Reshaping a nanobody against a Cupin 2 domain-containing protein

Our target is a Cupin 2 domain-containing protein from Alteromonadales, or possibly one domain of it: MKVNNLFNPLPTLGDDEHFQTLLKNENVHIERIVSLGHSTADGQWYDQVQDEWVVLLTGAATLAFAEGKTVDMKAGDHIHLPAGCKHKVASTTEKEHSVWLAVHFPPST

Our starting binder is this nanobody: QVQLQESGGGLVQPGGSLRLSCAASGSVSSIVRMGWYRQPPGKQREWVATIWNDGDTYYADSVKGRFAISRDNAKNTVYLQMNDLKPEDTAVYYCNARYGGMESWGQGTQVTVSS

A model of the two together, with the target as the first chain:
């Protein structure tokens, strides 16, 4: 078994957020997401078939939802995004890396 | 952006076979996984099978041993080989791809298993 760290190494970032799969199987997908001032491109929305639980570990961000609501997040904040909930990252801070841990899993029936 | 096009659906007798295809175009190098979902008549869409960019495959219990997912990387195409088809496999089958946090869907292809 191998110990890894979500904050080290951080990726070299370009125009887009960096996504890294940490673990996957038939029931779950866990990924690290890293941004530095990134936002979801105009006209694009995340619209996912699975539920997502996501925590912001460092940095700061604002999420936007299709109905017009926004939510500000700071380090330590987490949120459940049900399957089919259209959302996007409206902004992330430019002052430091925003590191997210996202867990995707099947919606309850 | 990734665009998906399904093909291969049709009418088949119980016990028969079909192979579905899903061709991906656009920003295909960013795809982390592709898979198949299906929507039976009057029911919610359900997961069928997934293939990851490292080649790992996963299947719903209801199709294990009967369906096989595969990928031709040169063609950016994912296949679903469906064997021993049953009436309960009747559904619209949708291809799905995940890339850069986004998901794309195909338009769907009808599979009907009927005597």
């Amino acid at each position: 078994m191998k110990v890894n760290n979500l904050f080290n190494p951080l990726p070299t970032l370009g125009d887009d957020e960096h996504f890294q799969t940490l673990l996957k199987n038939e029931n779950v997908h866990i990924e690290r997401i890293v941004s530095l001032g990134h936002s979801t491109a105009d006209g694009q929305w995340y619209d996912q078939v699975q539920d997502e639980w996501v925590v912001l570990l460092t940095g700061a961000a604002t999420l936007a939802f299709a109905e017009g609501k926004t939510v500000d997040m700071k380090a330590g904040d987490h949120i459940h995004l049900p399957a089919g909930c259209k959302h996007k990252v409206a902004s992330t801070t430019e002052k430091e890396h925003s590191v997210w841990l996202a867990v995707h899993f099947p919606p309850s029936t | 952006q990734v665009q998906l096009q399904e093909s291969g659906g049709g009418l088949v007798q119980p016990g028969g076979s079909l192979r579905l295809s899903c061709a991906a175009s656009g920003s295909v190098s960013s795809i982390v996984r592709m898979g198949w979902y299906r929507q039976p008549p009057g029911k919610q869409r359900e997961w069928v099978a997934t293939i990851w960019n490292d080649g790992d495959t996963y299947y719903a219990d209801s199709v294990k041993g009967r369906f096989a997912i595969s990928r031709d990387n040169a063609k950016n195409t994912v296949y679903l080989q469906m064997n021993d088809l049953k009436p309960e496999d009747t559904a619209v089958y949708y291809c799905n791809a995940r890339y850069g946090g986004m998901e794309s869907w195909g338009q769907g292809t009808q599979v009907t298993v009927s005597s």

Let's begin with the site, numbering each chain sequentially rather than by an antibody convention. All the structures and binding outcomes here come from computation, and none has been measured.

On one side, the binder's CDR2 gathers around the target's Lys24. Asp54 and Asp56 form salt bridges with that lysine, Trp52 rests against it and target His29, and Tyr58 lies along target Asn25 and Glu26. In CDR3, Arg98 pairs with target Glu31 and hydrogen-bonds to target His104, while Met102 and Glu103 meet a target loop that includes Gln44 through Val49. The framework joins in too, with Tyr37 and Trp105 on target Val49 and Trp47 on target Glu26. Each mutant is made from, and compared with, the best design so far, which we'll call the incumbent.

The first mutant combines W52F, Y58F, R98D and M102L, and it is a far poorer predicted binder than the start. It cannot be placed reliably on the target, so we have only the old contacts to reason from. R98D is a natural suspect, since it puts a negative charge where the binder paired with the target's acidic Glu31. But three other contact residues change with it, and we can't divide the blame.

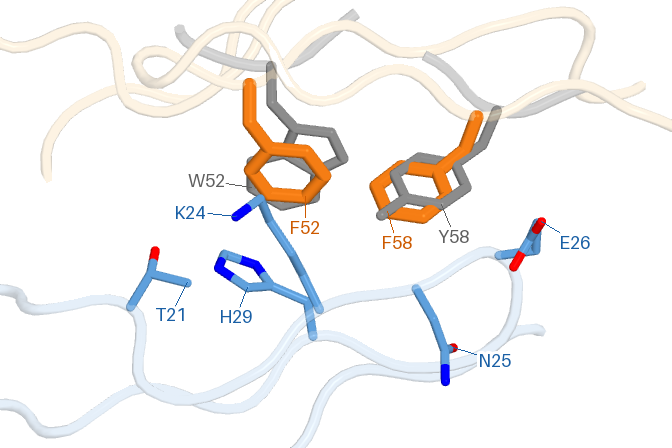
Y58F and W52F near target Lys24, Asn25, Glu26 and His29, with old side chains in gray, new ones in orange and target residues in blue. In every panel, a dashed line is a polar contact in that particular model; the discussion ignores those that don't recur across predictions.

Next come D56K, G100Y, M102L and E103P, which together score far below the start. Again there is no dependable pose. Lys56 would face target Lys24 with a like charge, tyrosine adds bulk where Gly100 only grazes target Phe19 and Tyr46, and proline restricts the CDR3 backbone beside target Gln48. Any of these could hurt, as could the branched leucine at 102.

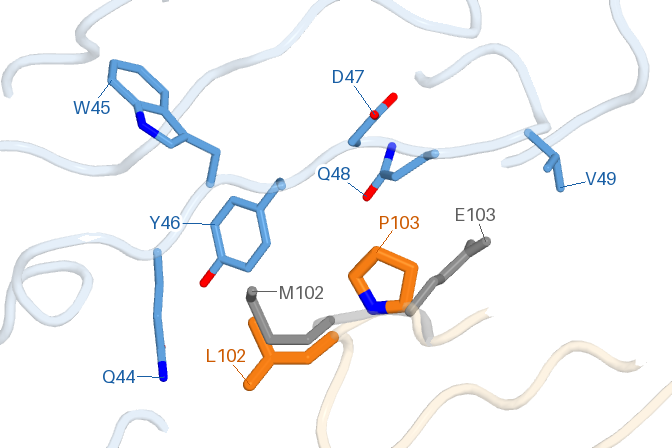
M102L and E103P, laid onto the earlier design's pose, beside target Gln44 through Val49.

The pair R33Y and W52F comes out behind in the prediction. In CDR1, Arg33 has no steady partner, whereas Tyr33 leans on target His29, and Phe52 keeps the tryptophan's contacts with target Lys24 and His29. Over in CDR3, though, Met102 loses target Trp45 and Glu103 loses target Gln48. Perhaps the local gain is paid for along that loop. The start remains our incumbent.

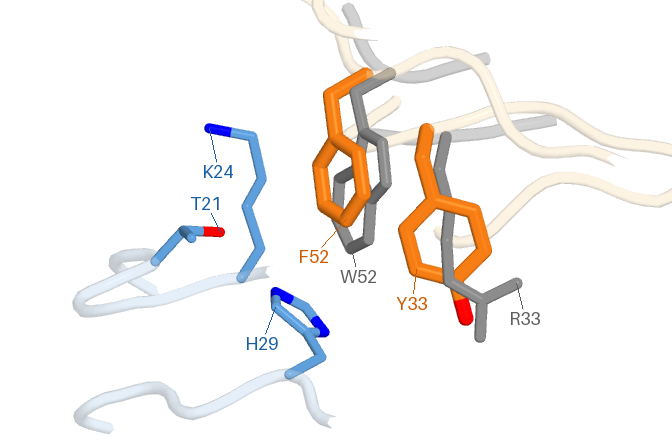
W52F and R33Y beside target Thr21, Lys24 and His29.

Now take G101A with M102F, a mutant that is predicted to strengthen binding. Gly101 only brushes the target, but Ala101 settles against target Phe19 and Tyr46, and its backbone hydrogen-bonds to target Gln48. Phe102 keeps the methionine's partners, target Gln44, Trp45 and Tyr46, and reaches Thr40 as well, while binder Glu103 gains target Val49. A methyl group and a flat ring plausibly suit this aromatic patch, though we can't credit either alone. Both are carried forward in the new incumbent.

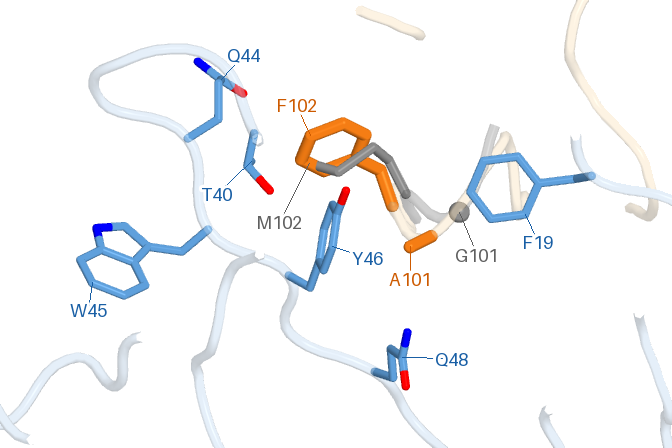
M102F and G101A among target Phe19, Thr40, Gln44, Trp45, Tyr46 and Gln48.

The single replacement D54F scores far below that incumbent. Asp54 is one of two CDR2 carboxylates paired with target Lys24, and with phenylalanine there the binder finds no convincing placement. The likely lesson is that a bulky nonpolar ring cannot stand in for this charge pair, even with Asp56 still present.

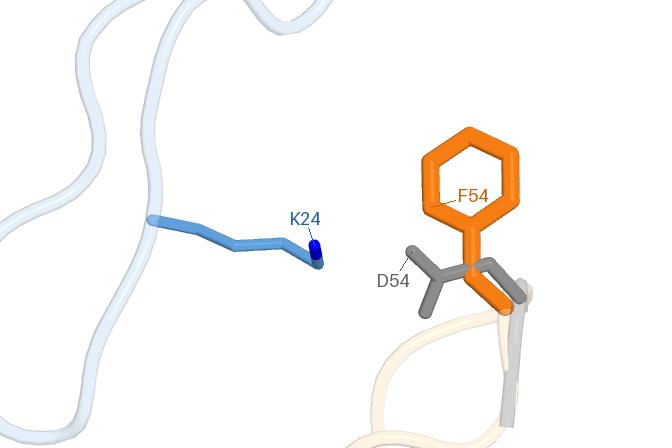
D54F next to target Lys24.

Y58R, also on its own, is predicted to weaken binding greatly. In the incumbent, Tyr58 covers target Asn25 and Glu26 and hydrogen-bonds to the backbone of target Lys24. You might expect arginine to pair with the glutamate, but no reliable pose emerges. Perhaps the ring's flat surface is what matters, or a positive charge is unwelcome so near the lysine.

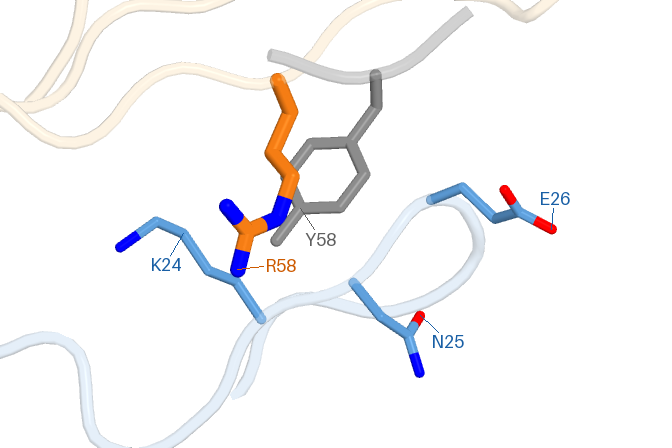
Y58R alongside target Lys24, Asn25 and Glu26.

Combining A101G with E103N gives a much poorer predicted binder. Back as glycine, position 101 only skims target Phe19, Tyr46 and Gln48. Glu103 lies against target Gln48 and Val49 and hydrogen-bonds to the Val49 backbone, whereas the shorter Asn103 hardly reaches that loop. Binder Arg98 gains a hydrogen bond to target Gln48, apparently too little to make up for loosening CDR3 at two places.

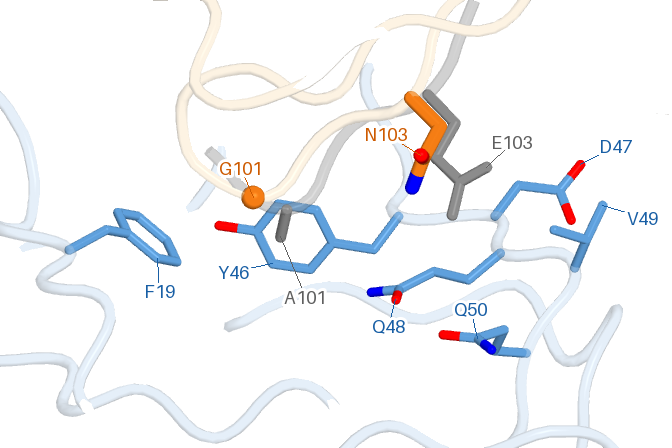
E103N and A101G with target Phe19 and Tyr46 through Gln50.

In CDR1, V32I comes out ahead in the prediction. Val32 makes glancing contact with target Thr21, and Ile32 makes equally faint contact with target His29. Isoleucine offers a little more nonpolar surface, but the contacts don't really explain the gain. Ile32 joins Ala101 and Phe102 in the incumbent.

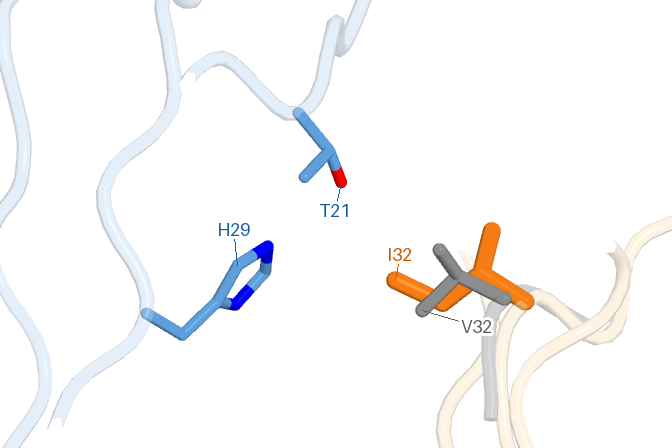
V32I near target Thr21 and His29.

Then we have R98K, which scores far below the incumbent. Arg98 at this stage forms a salt bridge with target Glu31 and hydrogen bonds with target His29 and His104. Lys98 keeps the salt bridge and touches His29, but makes neither hydrogen bond. So charge alone seems insufficient. Arginine's broad guanidinium group can address several neighbours on these strands in a way that lysine's compact amino group apparently cannot.

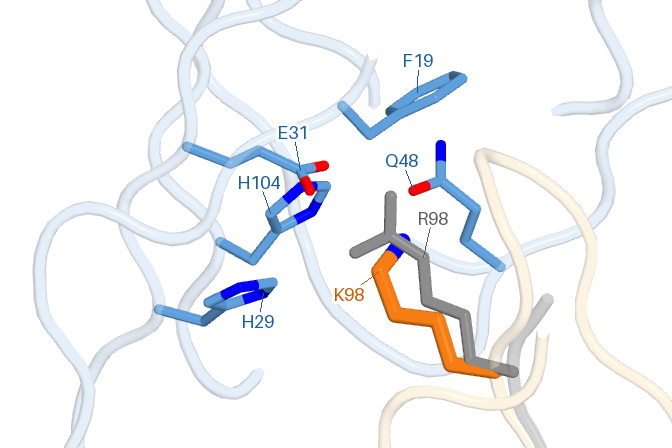
R98K among target Phe19, His29, Glu31, Gln48 and His104.

Y58F together with R98K also falls far behind in the prediction. Phe58 stays against target Lys24, Asn25 and Glu26, although without a hydroxyl it gives up the hydrogen bond to the backbone. Lys98 this time loses even the salt bridge with target Glu31. Since R98K does so badly alone, it could account for the result, and we learn little about Y58F.

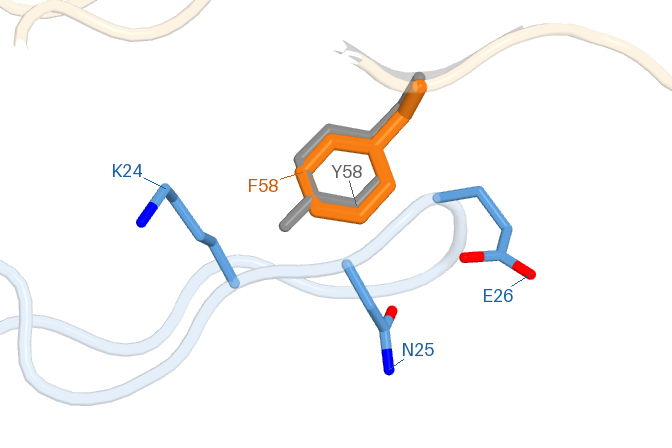
Y58F beside target Lys24, Asn25 and Glu26.

The mutant carrying Y58V and F102W is a far poorer predicted binder. Val58 holds on to target Glu26 only, letting go of Lys24 and Asn25. Trp102 keeps the phenylalanine's contacts with target Gln44, Trp45 and Tyr46 and also touches Thr40. The visible losses point to the valine, but tryptophan is not tested alone, so we cannot clear it.

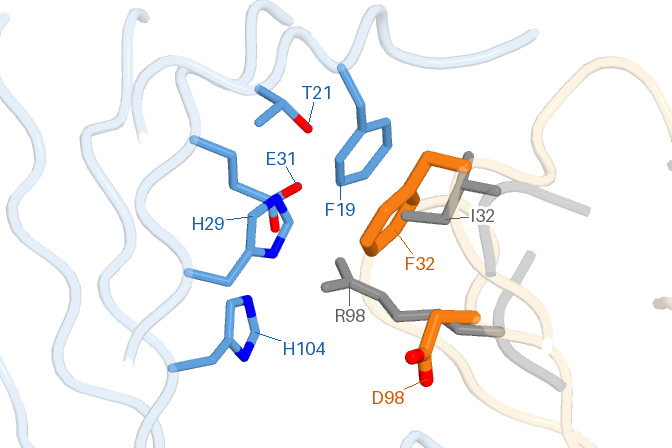
F102W against target Thr40, Gln44, Trp45 and Tyr46.

I32F with R98D is predicted to weaken binding sharply. This mutant actually precedes the Y58V and F102W pair, and both face the same incumbent. It yields no trustworthy pose. Ile32 barely reaches target His29, and a ring there might crowd the interface. The likelier cause is Asp98, which gives up the arginine's hydrogen bonds and would set one carboxylate against another at target Glu31.

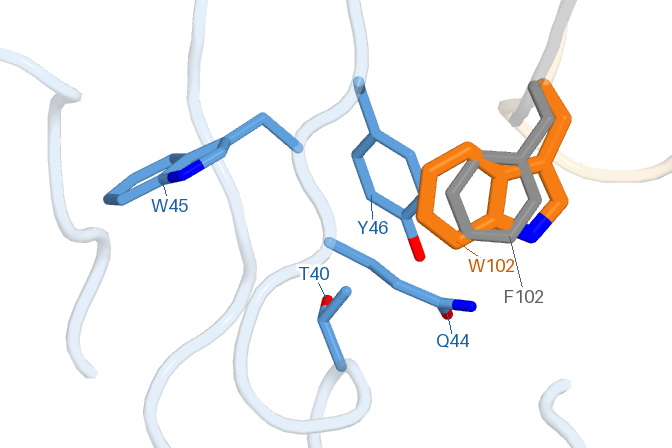
F102W with target Thr40, Gln44, Trp45 and Tyr46 appears here, while the preceding close-up in fact shows R98D and I32F with target Phe19, Thr21, His29, Glu31 and His104.

Now consider R33Y, W52F, N53D and Y58F, which together score above the incumbent. Tyr33 picks up target His29, Phe52 stays on target Lys24 and His29, and Phe58 covers target Lys24, Asn25 and Glu26 without the tyrosine's hydrogen bond. Asp53, like the asparagine before it, has no steady partner, though it may make CDR2 more attractive to the target's lysine. Elsewhere, binder Ile32 gains target Phe19 and framework Lys64 forms a salt bridge with target Glu26, while Arg98 loses its hydrogen bond to target His104 and Glu103 loses target Gln48.

Recall that R33Y and W52F come out behind as a pair on the starting design. Here both their companions and the background differ, so the gain belongs to the combination. All four replacements pass into the new incumbent.

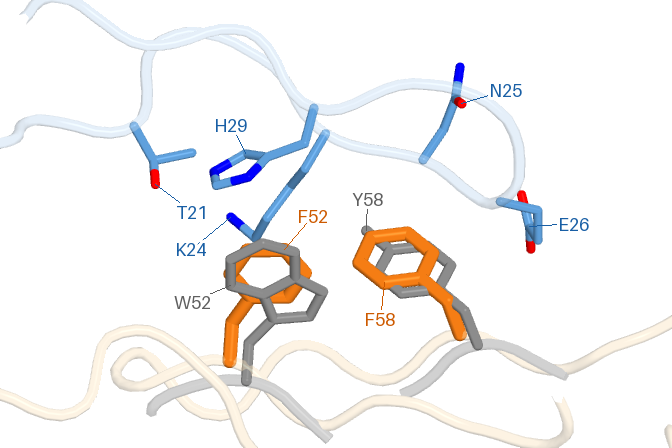
Y58F and W52F with target Thr21, Lys24, Asn25, Glu26 and His29.

S30G scores about level with this incumbent. Neither serine nor glycine at this CDR1 position makes lasting contact with the target, which fits the lack of change. Ser30 stays.

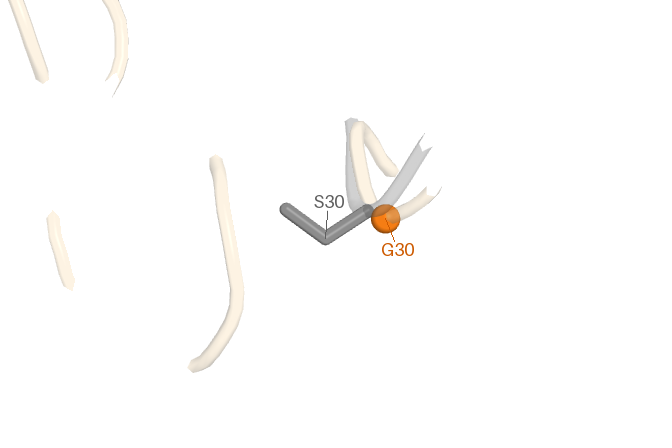
S30G, with no target residue close enough to draw.

F52S with F58H comes out far behind in the prediction, and its placement on the target is uncertain. Between them, the two phenylalanines cover target Lys24, Asn25, Glu26 and His29. Serine removes one ring, and histidine makes the other smaller and more polar, so the loss of nonpolar surface is a reasonable explanation.

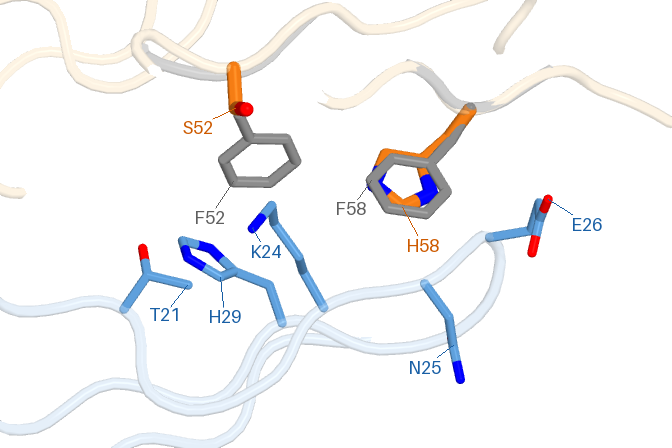
F58H and F52S, laid onto the earlier design's pose, near target Lys24, Asn25, Glu26 and His29.

F58L alone is a poorer predicted binder. Leu58 still meets target Asn25 and Glu26 but no longer touches Lys24. Being nonpolar seems to do only part of the job, with the ring's breadth needed to span the whole stretch.

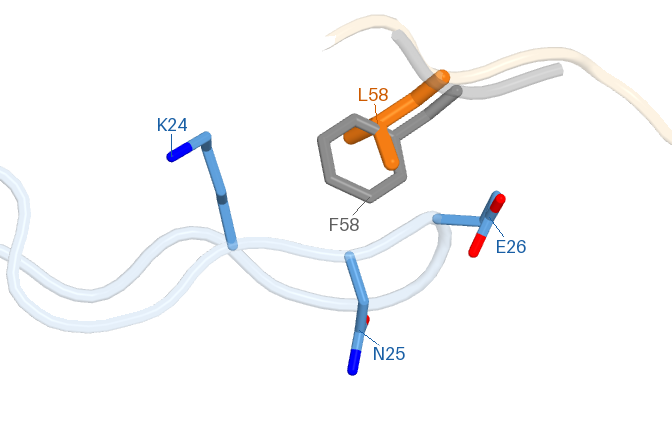
F58L beside target Lys24, Asn25 and Glu26.

In CDR3, Y99R leaves predicted binding essentially unchanged. Tyr99 has no steady partner, while Arg99 forms a salt bridge with target Asp16. Charged groups must shed water to pair up, which may cancel the benefit. The incumbent keeps Tyr99.

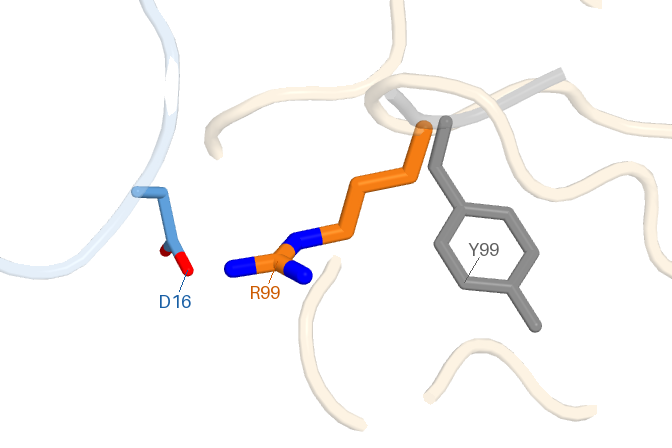
Y99R next to target Asp16.

Y59F, in CDR2, comes out roughly even in the prediction. Either ring only grazes target Glu26, so the hydroxyl appears to matter little, and the replacement is not kept.

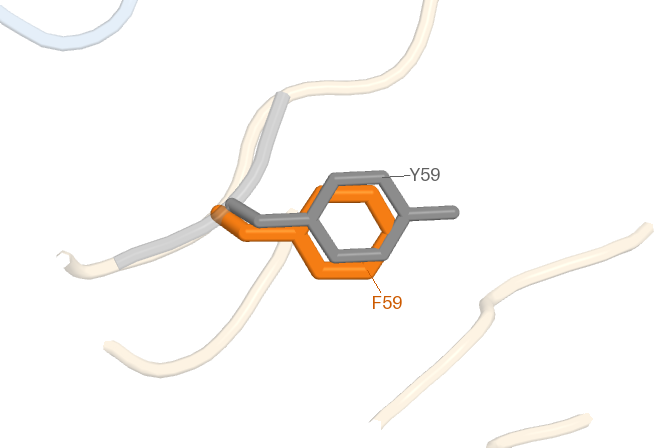
Y59F, with no target residue near enough to be shown.

The best design overall therefore carries V32I, R33Y, W52F, N53D, Y58F, G101A and M102F. It is a far better predicted binder than the start, and its interface is modelled with confidence. Here is its sequence: QVQLQESGGGLVQPGGSLRLSCAASGSVSSIIYMGWYRQPPGKQREWVATIFDDGDTFYADSVKGRFAISRDNAKNTVYLQMNDLKPEDTAVYYCNARYGAFESWGQGTQVTVSS

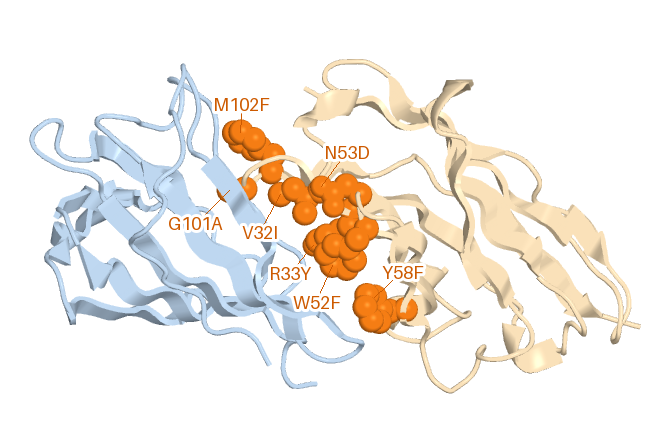
The whole final complex, with the target in pale blue, the binder in pale orange and the side chains that differ from the start as orange spheres.

So what does this target want? Around its Lys24, the predictions favor aspartates at binder positions 54 and 56, flanked by aromatic rings at 52 and 58. Opposite its Glu31, they favor arginine specifically at 98. Along its Phe19 and its Gln44 to Val49 loop, they favor alanine at 101 paired with phenylalanine at 102, with glutamate retained at 103. The binder's Ile32 and, in suitable company, Tyr33 extend the contact over the target's strands, while framework Tyr37, Trp47, Lys64 and Trp105 support it at target Val49 and Glu26.

The predictions argue against lysine at 98, a nonpolar ring at 54, and arginine or leucine at 58. Mutants that reverse the charge at 56 or 98, or strip the ring from 52, also fare badly, although always alongside other changes. The replacements tried at 30, 59 and 99 make little difference. What the predictions reward is keeping the central charge pairs and fitting nonpolar surface closely around them.